The target is a DUF6916 family protein from Oceanospirillales.

Target sequence: MDNLDKNLFTEIINQAVSVDLPDGSGAAELVITEVESCSLNGDEWESFCVCLQGEDNCHLPQGTYQVSHAIFGTQDIFLSPKSPTDYEIIINRKKA

Starting nanobody, numbered sequentially along the chain: EVQLVESGGGLVQAGGSLRLSCVASGIDISNDIVAWYRQPPGNERDWVATIFKTYQFYADSVKGRFTVSRDNAKNTLYLQMNSLEPEDTATYYCWDHDAKIWGQGTLVTVSS

Predicted starting complex, target first:
């Protein structure tokens, strides 16, 4: 998680990540559509939101998934649905 | 001719260390997504580590033991492998994602 910063996700806007389905039946593709800064208490922390969009029949419940991309391999990432097709990753990290 | 050539494999006792090298020729790998994979005997090729610009990522099974790095002046990718275990036995391959090329592989055997 320490290497998954805002600049990295900005590099891959409009690219797909692969999300392993929990039943082992395959993977869903989510496309990164937007990366937005968020504010936290104090200046020591960075908070940002990664917005993702899936196919019409995606329907991933909230939870931690194995998410894959060529740059970061496979990482365990918490996904929050905003709708059946729209998802977000919220990352809060301490700045160096 | 464009190629990736791995070296540094060999036989090592459990708990030991090895450093693998992957020398690129015919392409400049400095800004590419470059990675190490390994194929254990009789198994599929598994992702080990990736380097992209200043970012490094590792498979959970090697975190804290392996370090990927790159020397842009030598056009070379490295994998430092410490605290080796018998399950690290595999042929290790270099992969350039942007160029879509594999190296020929270097065999690492870890004995107990």
């Amino acid at each position: 998680m320490d290497n998954l910063d805002k600049n990295l996700f900005t590099e891959i806007i409009n690219q797909a990540v692969s999300v392993d389905l929990p039943d082992g039946s395959g993977a869903a593709e989510l496309v990164i559509t937007e990366v937005e800064s968020c504010s936290l208490n104090g200046d020591e922390w960075e908070s940002f939101c990664v917005c993702l969009q899936g196919e019409d029949n995606c329907h991933l419940p909230q939870g931690t998934y194995q998410v894959s991309h060529a740059i970061f391999g496979t990482q365990d990432i918490f996904l929050s649905p905003k709708s059946p097709t729209d998802y977000e990753i919220i990352i809060n990290r301490k700045k160096a | 001719e464009v190629q990736l050539v791995e070296s540094g494999g060999g036989l090592v006792q459990a708990g030991g260390s090895l450093r693998l090298s992957c020398v690129a020729s015919g392409i400049d790998i400095s800004n590419d997504i470059v990675a190490w994979y390994r194929q254990p005997p009789g198994n599929e090729r598994d992702w080990v580590a990736t380097i992209f610009k200043t970012y490094q990522f590792y498979a959970d099974s090697v975190k804290g033991r392996f370090t990927v790095s790159r020397d842009n002046a030598k056009n070379t990718l490295y994998l430092q492998m410490n605290s080796l275990e018998p399950e690290d036995t595999a042929t290790y391959y270099c992969w350039d994602h942007d160029a879509k090329i594999w190296g020929q592989g270097t065999l690492v055997t870890v004995s107990s």

All structures and binding effects here are computed with a model, not measured.

## Design 1: Lys53Arg

The binder's Lys53, in CDR2, forms a salt bridge with target Glu11. When Lys53Arg is introduced, predicted binding improves. Arginine keeps the bridge, and its broad guanidinium group may pair better with the carboxylate, although binder Tyr55 loses a hydrogen bond to the target's Leu8 backbone. This becomes the best design so far.

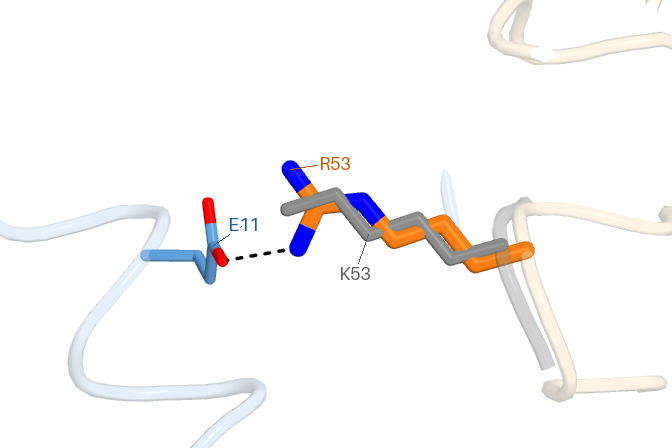
Lys53Arg beside target Glu11, with the old side chain gray, the new one orange and target residues blue. Dashes in these pictures mark polar contacts in a single prediction; the description keeps to bonds found in a majority of the models.

## Design 2: Phe57Tyr

Phe57, in CDR2, rests against target Asn3, Leu4, Leu8, Ile71 and Phe72. Phe57Tyr seems to hurt predicted binding badly. No reliable complex emerges, perhaps because this largely hydrophobic patch cannot accommodate an added hydroxyl. Phe57 stays.

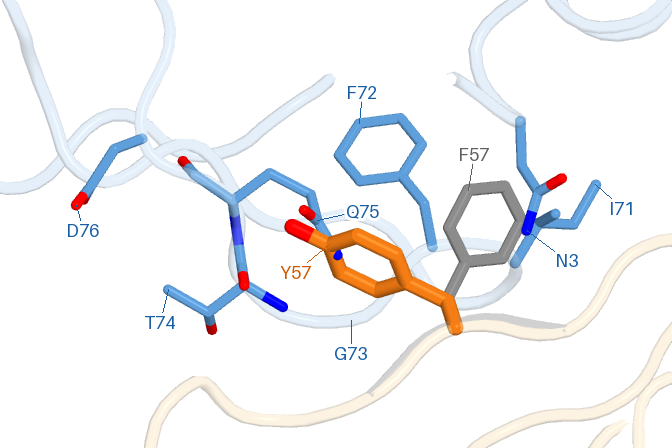
Phe57Tyr overlaid on the earlier pose, near target Asn3, Ile71 and Phe72.

## Design 3: Thr50Gly + Thr54Lys

In CDR2, Thr50 packs against target Ile71, while Thr54 has no lasting contact. The variant is predicted to bind tighter than the best design so far, and both substitutions carry forward.

Gly50 only grazes target Ala70 and Ile71, and Lys54 makes no steady contact. However, binder Ile33 now reaches target His69, and framework Trp47 packs against target Ala70 and hydrogen-bonds to its backbone. Binder Tyr55 and Gln56 lose contacts with target Asn3, and an unfavorable approach between binder Asp60 and target Asp76 disappears. Removing threonine may let the target's Ala70 loop settle closer, but the two substitutions' effects cannot be separated.

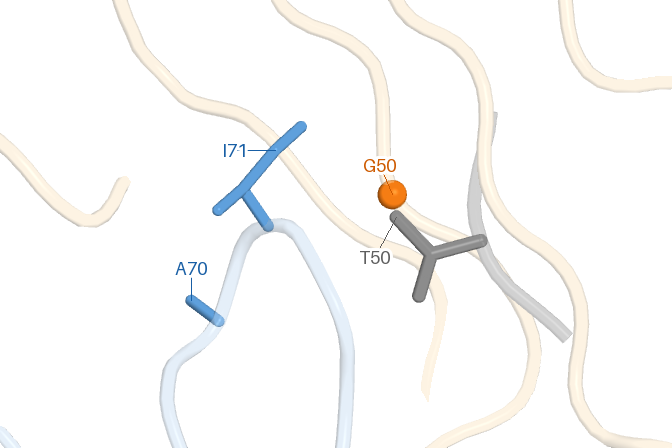
Thr50Gly beside target Ala70 and Ile71.

## Design 4: Asp28Thr

Asp28, in CDR1, makes no steady contact with the target. With Asp28Thr, predicted binding holds about steady. Threonine makes none either, which probably explains the indifference, and Asp28 is kept.

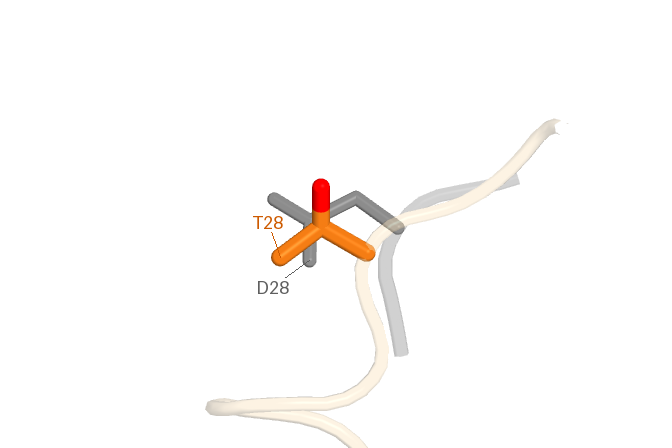
Asp28Thr, with no target residue near enough to draw.

## Design 5: Asp32Asn + Gln56Ile + Asp98Asn

These positions lie in CDR1, CDR2 and CDR3 respectively, and none currently holds a contact. Together, the substitutions appear to help predicted binding, giving a new best design so far. Ile56 just brushes target Asn3 and neither asparagine engages the target, so contacts explain little. Shedding two negative charges may ease repulsion from this acidic target.

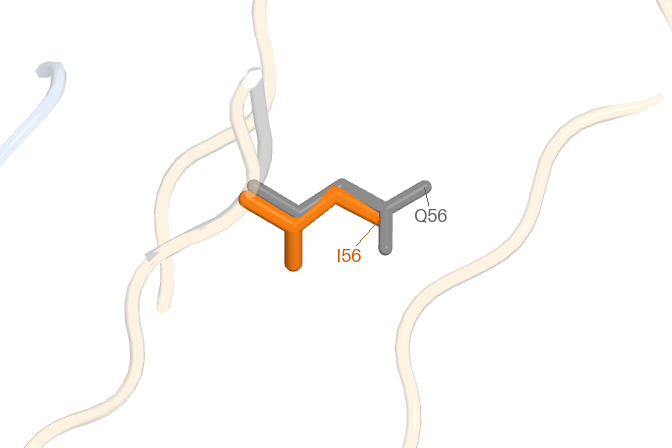
Gln56Ile, with no target residue near enough to draw.

## Design 6: Tyr55Pro

Tyr55, in CDR2, packs against target Asp5 and Leu8 and hydrogen-bonds to Asp5. The Tyr55Pro variant is predicted to bind far more weakly, and it has no dependable pose. Proline removes both the aromatic ring and the hydrogen-bond donor, and may also distort the loop. Tyr55 stays.

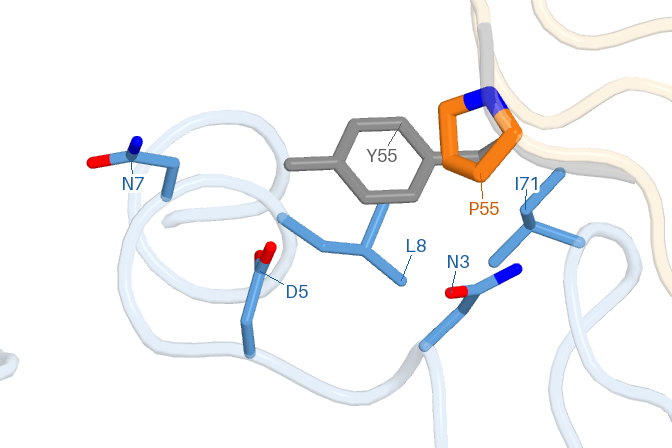
Tyr55Pro overlaid on the earlier pose, near target Asp5 and Leu8.

## Design 7: Ile33Phe + Arg53Lys

Ile33, in CDR1, lies against target His69, Ala70 and Ile71, while Arg53 pairs with target Glu11. When both are replaced, predicted binding falls sharply, and the pair is discarded. The model cannot place the binder with confidence. Lysine supported the salt bridge in the starting design, so crowding by Phe33 is the likelier cause.

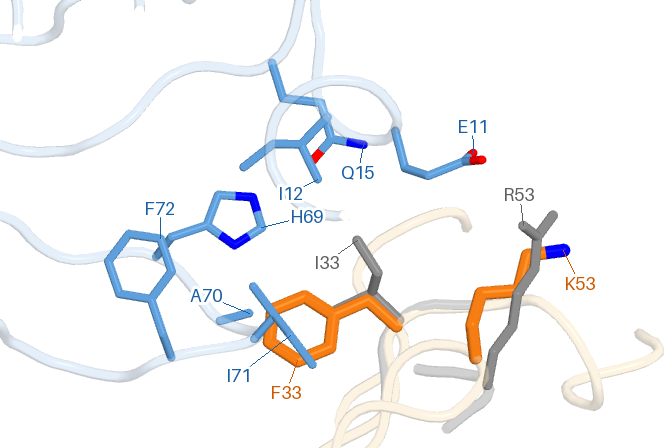
Ile33Phe + Arg53Lys overlaid on the earlier pose, near target Glu11, His69, Ala70 and Ile71.

## Design 8: Tyr55Asn

This substitution again replaces the tyrosine that touches target Asp5 and Leu8. Tyr55Asn looks very damaging to predicted binding and is dropped. Asn55 still meets Leu8 but loses both packing and hydrogen bonding with Asp5. Polarity alone seems insufficient: the position probably needs tyrosine's reach and ring surface.

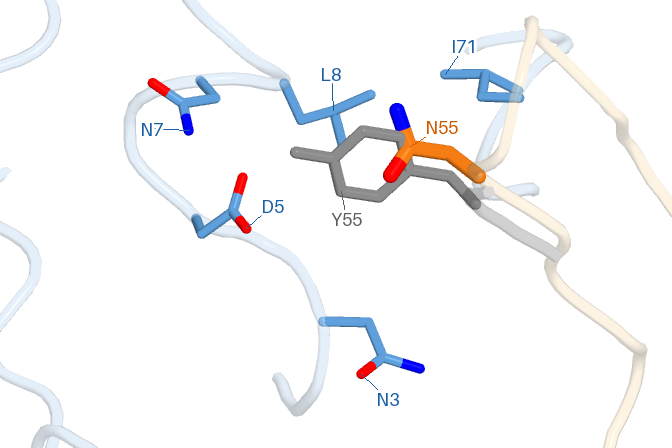
Tyr55Asn near target Asp5 and Leu8.

## Design 9: Ile33Leu + Ala35Gln + Phe57Met

Ile33 covers target residues 69 to 71, nearby Ala35 skims target Ala70, and Phe57 sits on the hydrophobic patch. Against the best design so far, this variant is expected to bind much more weakly and is set aside. No trustworthy pose results. Glutamine may be too bulky, while leucine and methionine preserve hydrophobicity but change shape; any of these could matter.

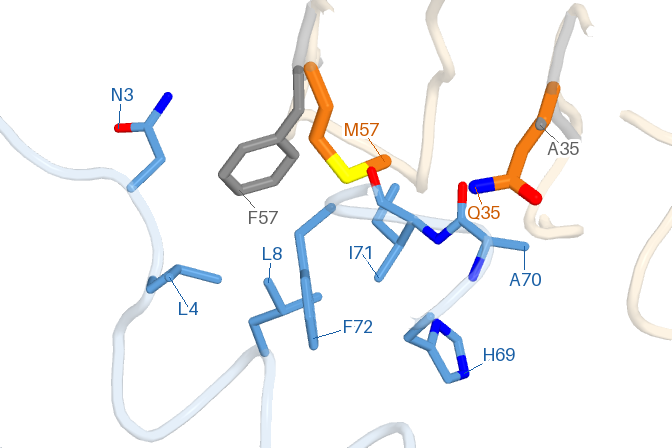
Phe57Met + Ala35Gln overlaid on the earlier pose, near target Leu4, Leu8, Ala70 and Ile71.

## Design 10: Ala35Pro + Phe52Leu + Ile56Ser

Phe52, in CDR2, packs against target Glu11 and Ile71, while Ala35 and Ile56 lightly touch target Ala70 and Asn3 respectively. With these substitutions, computed binding declines steeply, and none is kept.

Pro35 presses on Ala70, Leu52 retains both partners, and Ser56 loses contact. Elsewhere, binder His97 trades its hydrogen bond to target His69 for one to target Gln15, while Ile33 loses its packing on His69 and Trp47 its packing on Ala70. The fit around this target loop appears disturbed, though no single substitution can be blamed.

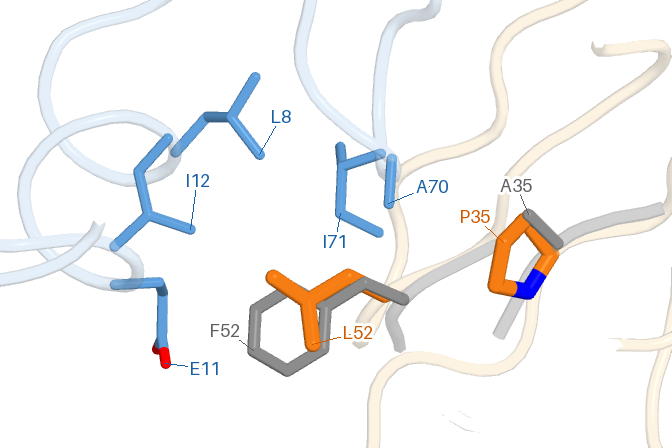
Phe52Leu + Ala35Pro near target Glu11, Ala70 and Ile71.

## Design 11: Gly50Leu + Phe52Leu

Gly50 barely meets target Ala70 and Ile71, and Phe52 lies against target Glu11 and Ile71. The pair seems to hurt predicted binding severely and is not kept. No convincing complex forms. Leu52 was compatible with a bound pose in design 10, which casts suspicion on the added bulk at position 50.

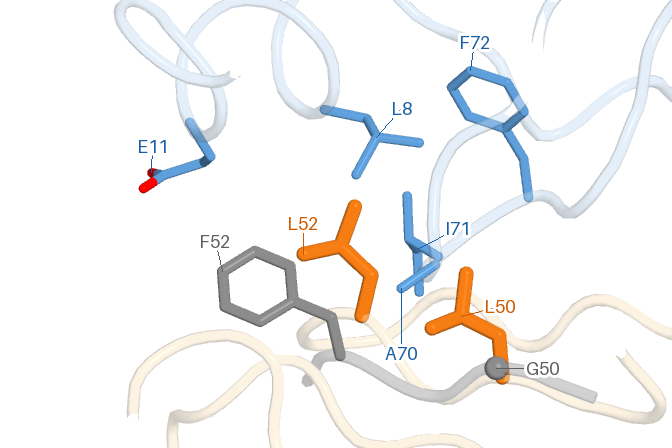
Gly50Leu + Phe52Leu overlaid on the earlier pose, near target Glu11, Ala70 and Ile71.

## Design 12: Gly50Leu

Here only the glycine beside target Ala70 and Ile71 changes. This variant is predicted to bind far more weakly than the best design so far, again without a reliable pose. Leu50 alone is therefore enough to disrupt the modelled complex, probably by taking space the target loop needs. Gly50 stays.

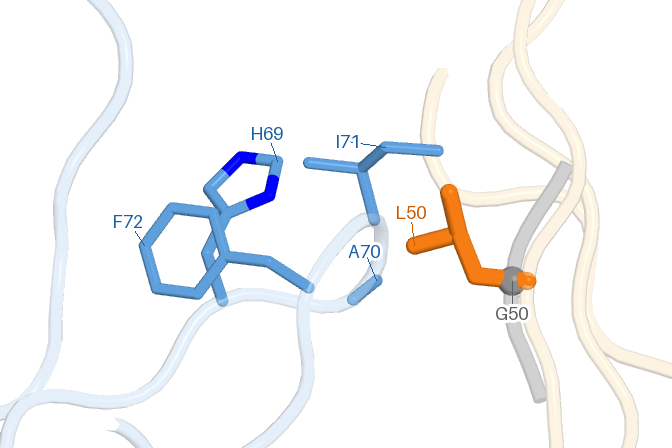
Gly50Leu overlaid on the earlier pose, near target Ala70 and Ile71.

## Design 13: Ile33His + Arg53Phe + His97Gly

Ile33 packs against target residues 69 to 71, and Arg53 bridges to target Glu11. His97, in CDR3, hydrogen-bonds to target His69 and touches Ala70. When all three change, predicted binding drops heavily, and the set is rejected. The pose is uncertain, plausibly because hydrophobic packing, a charge pair and a hydrogen bond are compromised together.

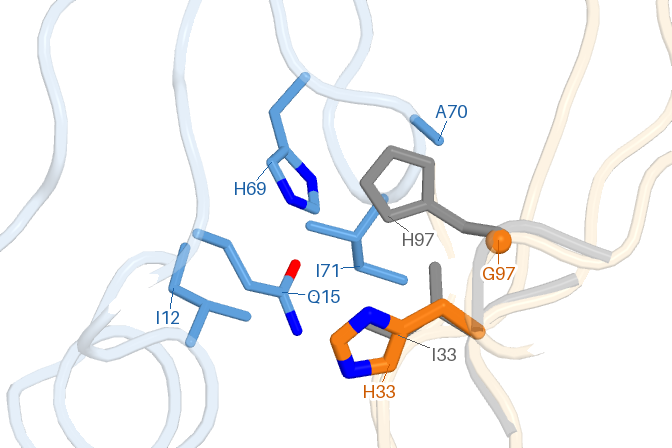
Ile33His + His97Gly overlaid on the earlier pose, near target His69, Ala70 and Ile71.

## Design 14: Phe52Tyr + Phe57Met + His97Asn

Both phenylalanines touch target Ile71 among their other partners, and His97 engages target His69 and Ala70. This combination appears to weaken predicted binding greatly and is not adopted.

Tyr52 keeps target Glu11 and Ile71 and adds Ile12, but Met57 loses target Leu8 and Phe72. Asn97 retains Ala70 without the His69 hydrogen bond, and binder Tyr55 no longer packs against target Asp5. These losses probably outweigh the added contact.

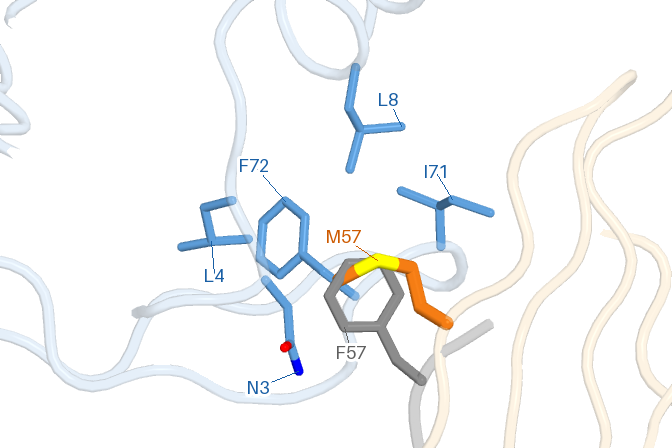
Phe57Met among target Asn3, Leu4, Leu8, Ile71 and Phe72.

## Design 15: Ile33Phe + Ala35Ser + Tyr55Met

Ile33 and Ala35 face the target around Ala70, while Tyr55 holds target Asp5 and Leu8. The variant is expected to bind far more weakly and is discarded. It yields no credible pose. Methionine cannot reproduce tyrosine's hydrogen bond, and Phe33 may again crowd the target, while serine's contribution is unknown.

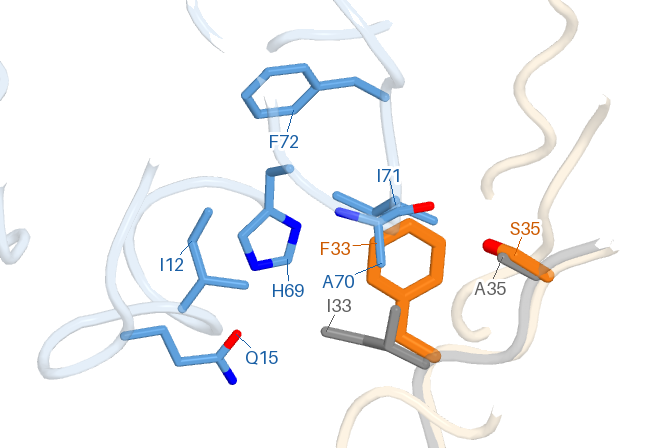
Ile33Phe + Ala35Ser overlaid on the earlier pose, near target His69, Ala70 and Ile71.

## Design 16: Gly50Phe + Tyr55Ser + Trp95Leu

Gly50 and CDR3's Trp95 both graze target Ala70, and Tyr55 bonds to target Asp5. On introducing these substitutions, modelled binding deteriorates sharply, so none carries forward. The binder cannot be reliably placed. Bulk at 50 and losing Tyr55 each caused trouble alone, which leaves the effect of Leu95 unresolved.

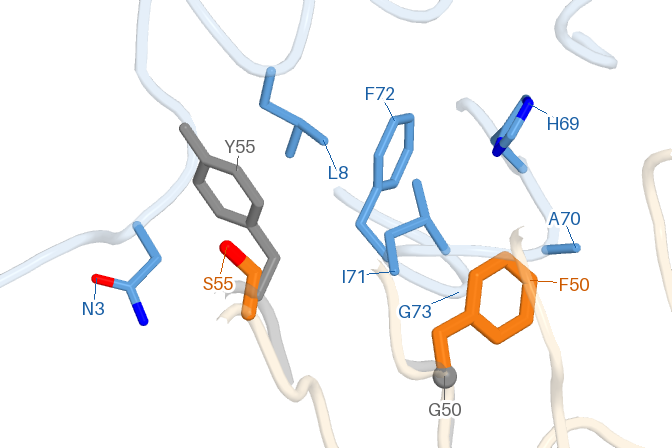
Tyr55Ser + Gly50Phe overlaid on the earlier pose, near target Leu8, Ala70 and Ile71.

## Design 17: Ile51Met + Phe52Gln + Arg53Lys

In CDR2, Ile51 brushes target Ile71, Phe52 packs against Ile71 and Glu11, and Arg53 pairs with Glu11. The trio seems very harmful to predicted binding and is dropped. No dependable complex appears. Polar glutamine may cover Ile71 poorly, though the other substitutions could contribute.

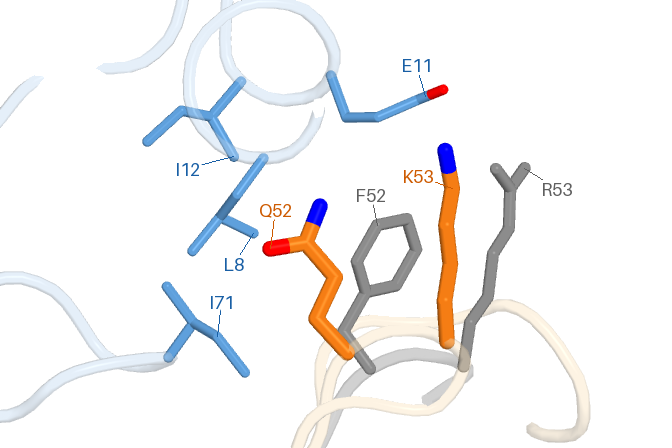
Phe52Gln + Arg53Lys overlaid on the earlier pose, near target Leu8, Glu11 and Ile71.

## What the target wants

The best overall is design 5, carrying Asp32Asn + Thr50Gly + Lys53Arg + Thr54Lys + Gln56Ile + Asp98Asn. It has a confidently modelled interface and is predicted to bind far better than the starting nanobody.

Final sequence: EVQLVESGGGLVQAGGSLRLSCVASGIDISNNIVAWYRQPPGNERDWVAGIFRKYIFYADSVKGRFTVSRDNAKNTLYLQMNSLEPEDTATYYCWDHNAKIWGQGTLVTVSS

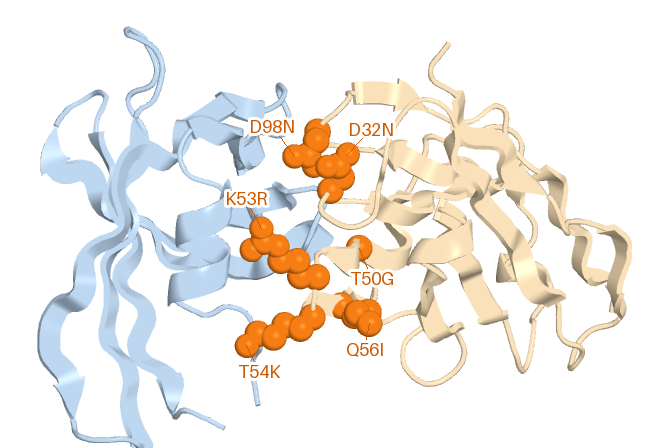
The final complex, with the target pale blue, the binder pale orange and side chains changed from the start as orange spheres.

The predictions favor close hydrophobic packing around target Ala70, Ile71 and Phe72, supplied by the binder's branched Ile33 and aromatic Trp47, Phe52 and Phe57, with Phe57 also covering target Leu4 and Leu8. Glycine at binder position 50 appears to leave the target loop room. Around this core, they favor specific polar partners: Arg53 for target Glu11, Tyr55 for target Asp5, His97 for target His69 and Trp47 for the target's Ala70 backbone. Less negative charge near the interface may also help.

The clearest things to avoid, each predicted to be costly on its own, are leucine at 50, a hydroxyl on the ring at 57, and proline or asparagine at 55. Replacements at 33, 35, 52 and 97 fare poorly only in combinations, never having been tried alone, so the case for preserving those residues is less certain.